Interviewer: What are the two sequences?

Designer: The target is an intracellular proteinase inhibitor BsuPI domain-containing protein from Halapricum, possibly just one domain of it: MATRRSRDMTLDCTLSVEQADGELSITLTATNTGSEPVELTFSDGQTIEAVAEHGSQEIWRYSEGRMFTQALRTERLAPDERLVESVTWSQPPAGGYDVRAWLCANGVDCGATAAVSP

The starting binder is a nanobody (VHH): DVQLVESGGGLVHPGGSLRLSCAASGRTSSIRTMGWFRQAPGKDREFVAAIRRSSGSTYYADSVQGRFTISRDNDKNSVYLQMNSLKPEDTAVYYCAARDYTSFSFPEGQFDYWGRGTQVTVSS

Interviewer: Where is the site?

Designer: Mostly on strands, at target F42, R73 to L77 and E81 to S86, with T47 and A78 in loops. It mixes charged and hydrophobic side chains. Numbering is sequential along each chain, with no antibody scheme. All structures and binding effects here are computed rather than measured, and may be mistaken.

Interviewer: Each variant is compared with the baseline, the best design so far. What does F104Y do in the binder's CDR3?

Designer: It underperforms in silico. Binder F104 rests against target F42, T47, R73, E75, L83 and E85, and its backbone hydrogen-bonds to E85. Tyrosine adds a hydrogen bond to E75 but gives up packing against it and F42, suggesting that the hydroxyl doesn't repay the lost fit.

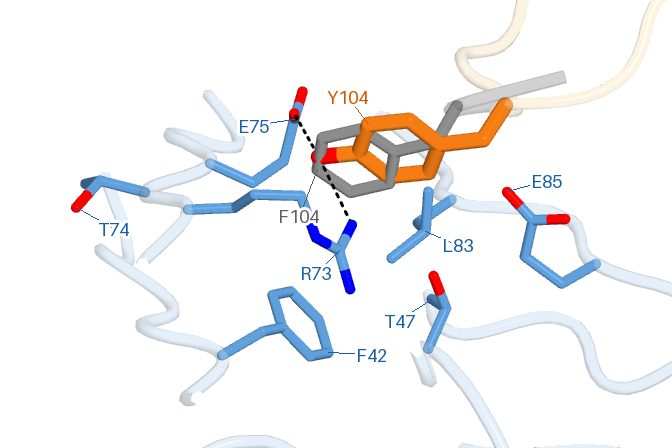
F104Y beside target F42, T47, R73, T74, E75, L83 and E85, with the old side chain gray, the new one orange and target residues blue. These views use one predicted model apiece and draw its polar contacts as dashes; the text goes by what most predictions agree on, which may be fewer bonds.

Interviewer: And a larger ring, F104W?

Designer: That is a poorer predicted binder. No reliable pose emerges, so I can only infer that the indole is too bulky for phenylalanine's place.

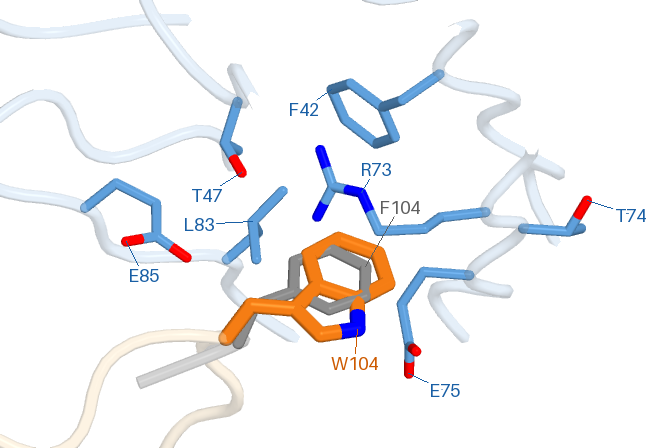
F104W with target F42, T47, R73, T74, E75, L83 and E85.

Interviewer: What about F104M?

Designer: It is predicted to be strongly deleterious. Its placement is uncertain, but a flexible chain may be unable to replace the ring's broad, rigid surface.

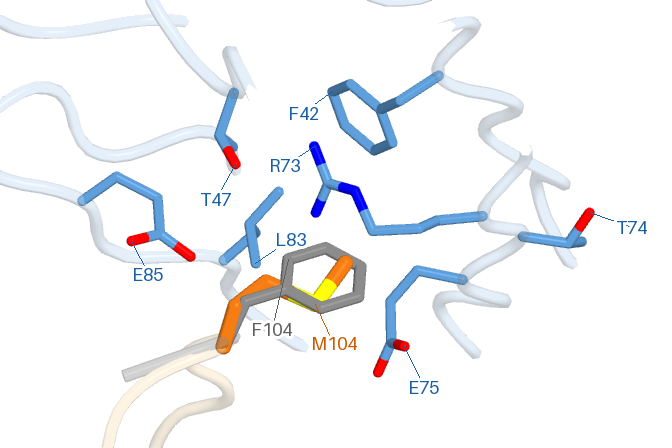
F104M among target F42, T47, R73, T74, E75, L83 and E85.

Interviewer: How does T102E fare, also in CDR3?

Designer: It underperforms badly in silico. Binder T102 lies against target L83 and pairs its backbone with R82 and V84, like an added strand. The variant has no trustworthy pose. Plausibly, a charge is unwelcome beside leucine and near the target's glutamates.

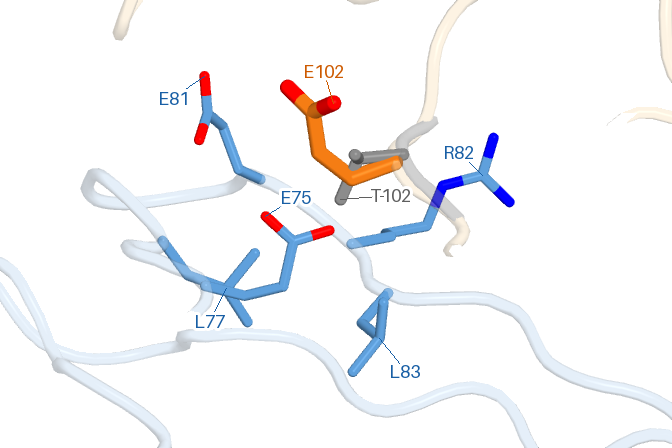
T102E with target E75, L77, E81, R82 and L83.

Interviewer: And its neighbor, with Y101W?

Designer: The substitution is predicted to be deleterious. Binder Y101 leans on target R82 and V84. Tryptophan may fit that surface less well, though its position is too uncertain to tell.

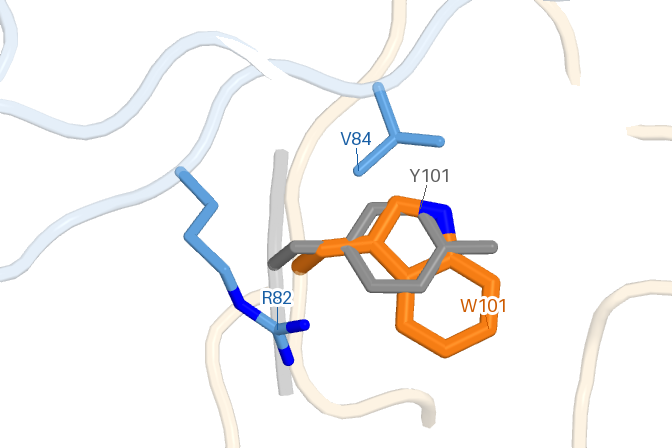
Y101W with target R82 and V84.

Interviewer: What happens with S103R in the same loop?

Designer: It makes a much poorer predicted binder. Binder S103 hydrogen-bonds to target E85 and the backbone of V84. Arginine could in principle pair with E85, but no dependable pose results. Such close bonding probably calls for a short side chain.

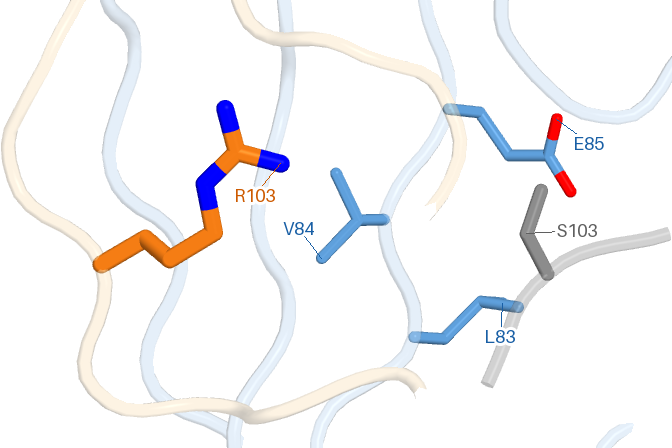
S103R laid onto the earlier design's pose, with target L83, V84 and E85.

Interviewer: What about the shorter acid at 102, T102D?

Designer: It too is predicted to be highly deleterious, with its pose unresolved. Both acids may suffer from their charge and from lacking threonine's beta branch, which suits strand pairing.

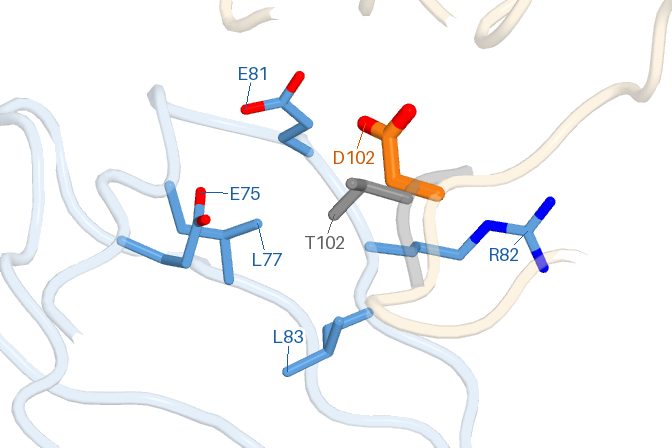
T102D with target E75, L77, E81, R82 and L83.

Interviewer: And F104A?

Designer: In silico, it underperforms by a wide margin. There is no clear pose, but a methyl group presumably leaves most of the ring's space empty.

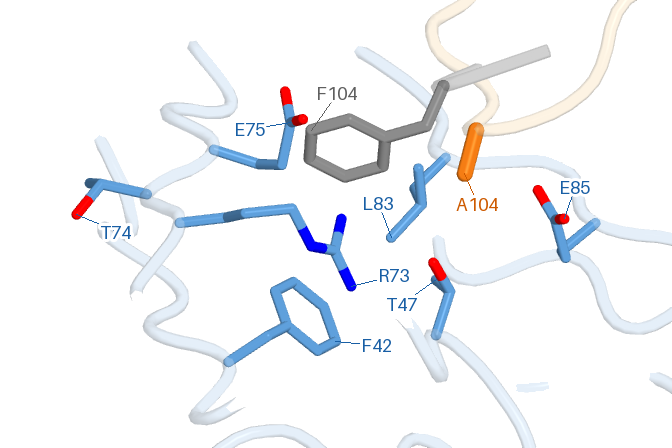
F104A with target F42, T47, R73, T74, E75, L83 and E85.

Interviewer: One step along CDR3, what does S105Q do?

Designer: It outperforms the baseline in silico and is carried forward. Serine only grazes target E85. Glutamine lies against E85 and S86 and hydrogen-bonds to the S86 backbone, so its reach appears to extend the interface along the strand.

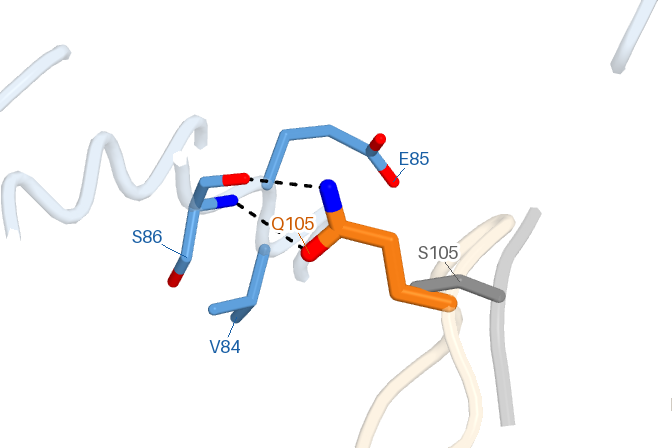
S105Q with target V84, E85 and S86.

Interviewer: Over in CDR2, what about S57G?

Designer: It is predicted to be neutral, so serine stays. Binder S57 hydrogen-bonds to target E75 in this baseline, whereas glycine makes no lasting contact. That bond seems to add little.

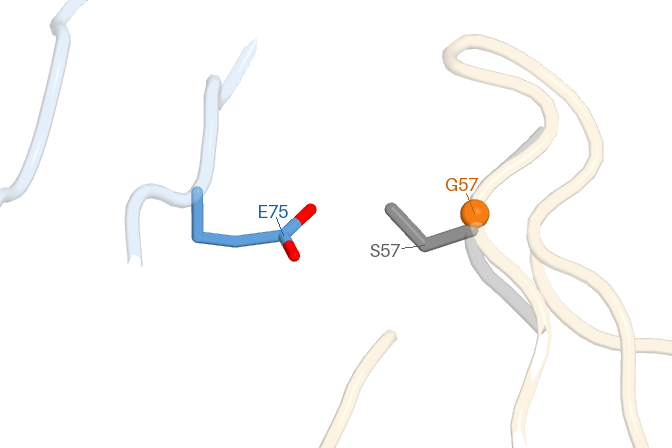
S57G with target E75.

Interviewer: How does F104L compare?

Designer: Leucine gives a poorer predicted binder. It keeps the backbone bond to target E85 and still touches F42, T47 and E75, but no longer packs with R73, L83 or E85. Elsewhere, binder R32 in CDR1 loses its salt bridge and packing with target E81, and binder Q105 its packing with S86. Hydrophobicity alone seems insufficient here.

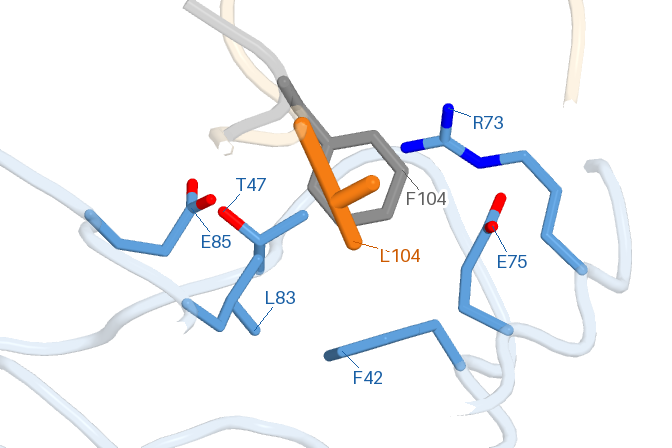
F104L with target F42, T47, R73, E75, L83 and E85.

Interviewer: And R52N in CDR2?

Designer: It is predicted to be beneficial and joins the baseline. Arginine forms salt bridges with target E75 and E81 and a hydrogen bond to the R76 backbone. Asparagine trades these for hydrogen bonding and packing with E75, while binder S55 and T102 gain contacts with that same glutamate. The smaller residue may let both loops settle closer, outweighing salt bridges, which are often worth little in water.

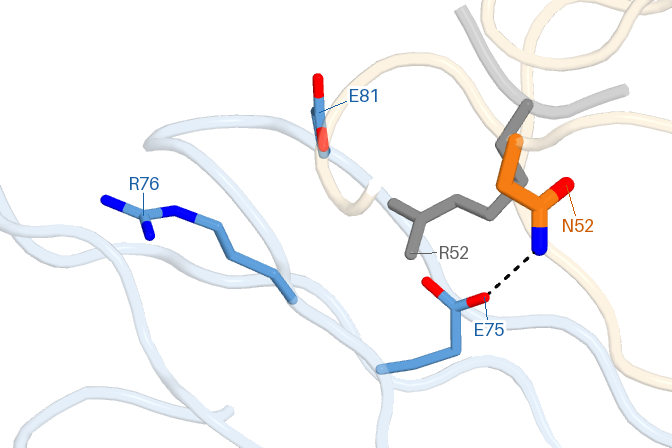
R52N with target E75, R76 and E81.

Interviewer: What does S57H do?

Designer: It is a better predicted binder and becomes the baseline. Serine now just brushes target T74 and E75. Histidine sits against T74 and hydrogen-bonds to its backbone, and binder F104 also gains contact with T74. A ring with polar nitrogens seems well suited to this stretch of strand.

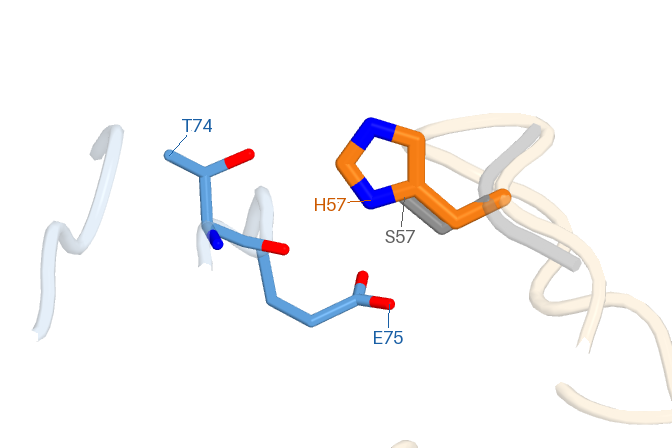
S57H with target T74 and E75.

Interviewer: Then H57L?

Designer: It substantially underperforms in silico. Leucine contacts target E75 instead, and both position 57 and binder F104 lose touch with T74. Since glycine was tolerated earlier, the cost may include placing a nonpolar group against a carboxylate, beyond losing histidine's bond.

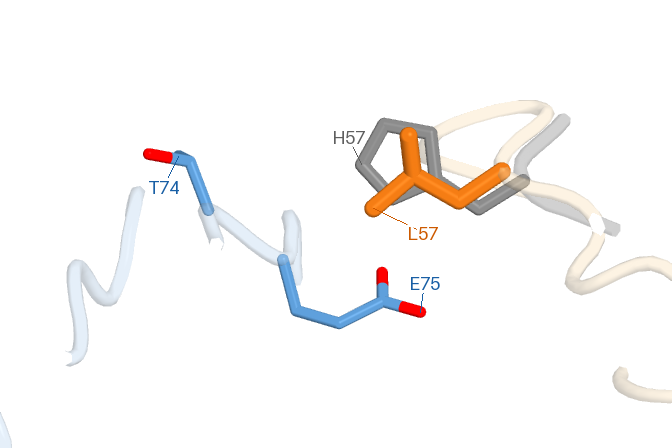
H57L with target T74 and E75.

Interviewer: And T102V, back in CDR3?

Designer: Its predicted effect is neutral, and threonine stays. Valine preserves the backbone pairing with target R82 and V84 and the contact with L83, but drops those threonine now makes with E75 and L77. Binder H57 gains a hydrogen bond to target E75, while binder N52 and S54 lose packing with E75 and R76, respectively, and binder D100 loses its salt bridge to R82. These shifts don't explain the tie, but a small, uncharged, branched shape apparently matters more than the hydroxyl.

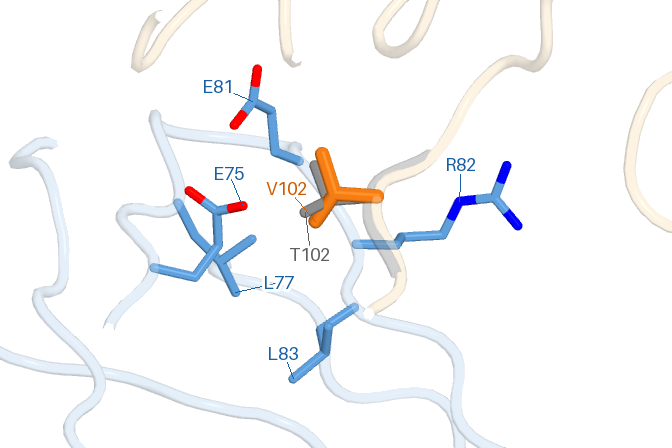
T102V with target E75, L77, E81, R82 and L83.

Interviewer: Which design comes out best overall?

Designer: R52N/S57H/S105Q, a far better predicted binder than the start, with a confidently modelled interface: DVQLVESGGGLVHPGGSLRLSCAASGRTSSIRTMGWFRQAPGKDREFVAAINRSSGHTYYADSVQGRFTISRDNDKNSVYLQMNSLKPEDTAVYYCAARDYTSFQFPEGQFDYWGRGTQVTVSS

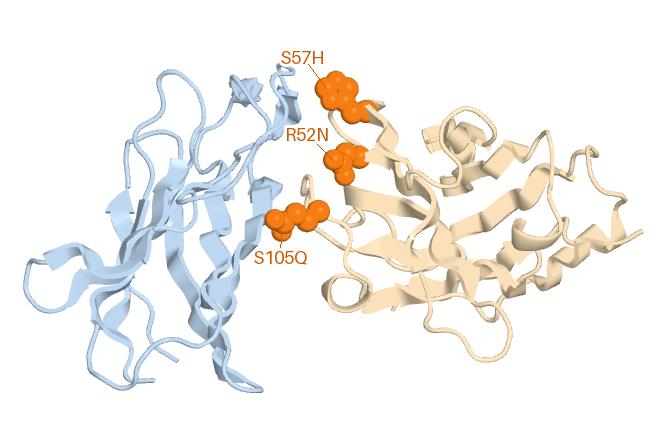
The whole final complex, with the target pale blue, the binder pale orange and the side chains that differ from the start as orange spheres.

Interviewer: So what does this target want from a binder?

Designer: The predictions favor a CDR3 running along target R82 to S86. They prefer phenylalanine at binder 104 over every replacement tried, threonine or valine at 102, tyrosine at 101, small polar serine at 103, and glutamine at 105 to reach the target backbone.

In CDR2 they favor compact, polar asparagine at 52, joining binder S55 and Y59 around target E75, and histidine at 57 against T74. Binder R32 and D100 form modelled salt bridges with target E81 and R82, though neither is varied here.

They argue against acids at 102, arginine at 103, tryptophan at 101 and leucine at 57. Overall, the predictions favor close fit and hydrogen bonds to the target's backbone over extra charge or bulk alone.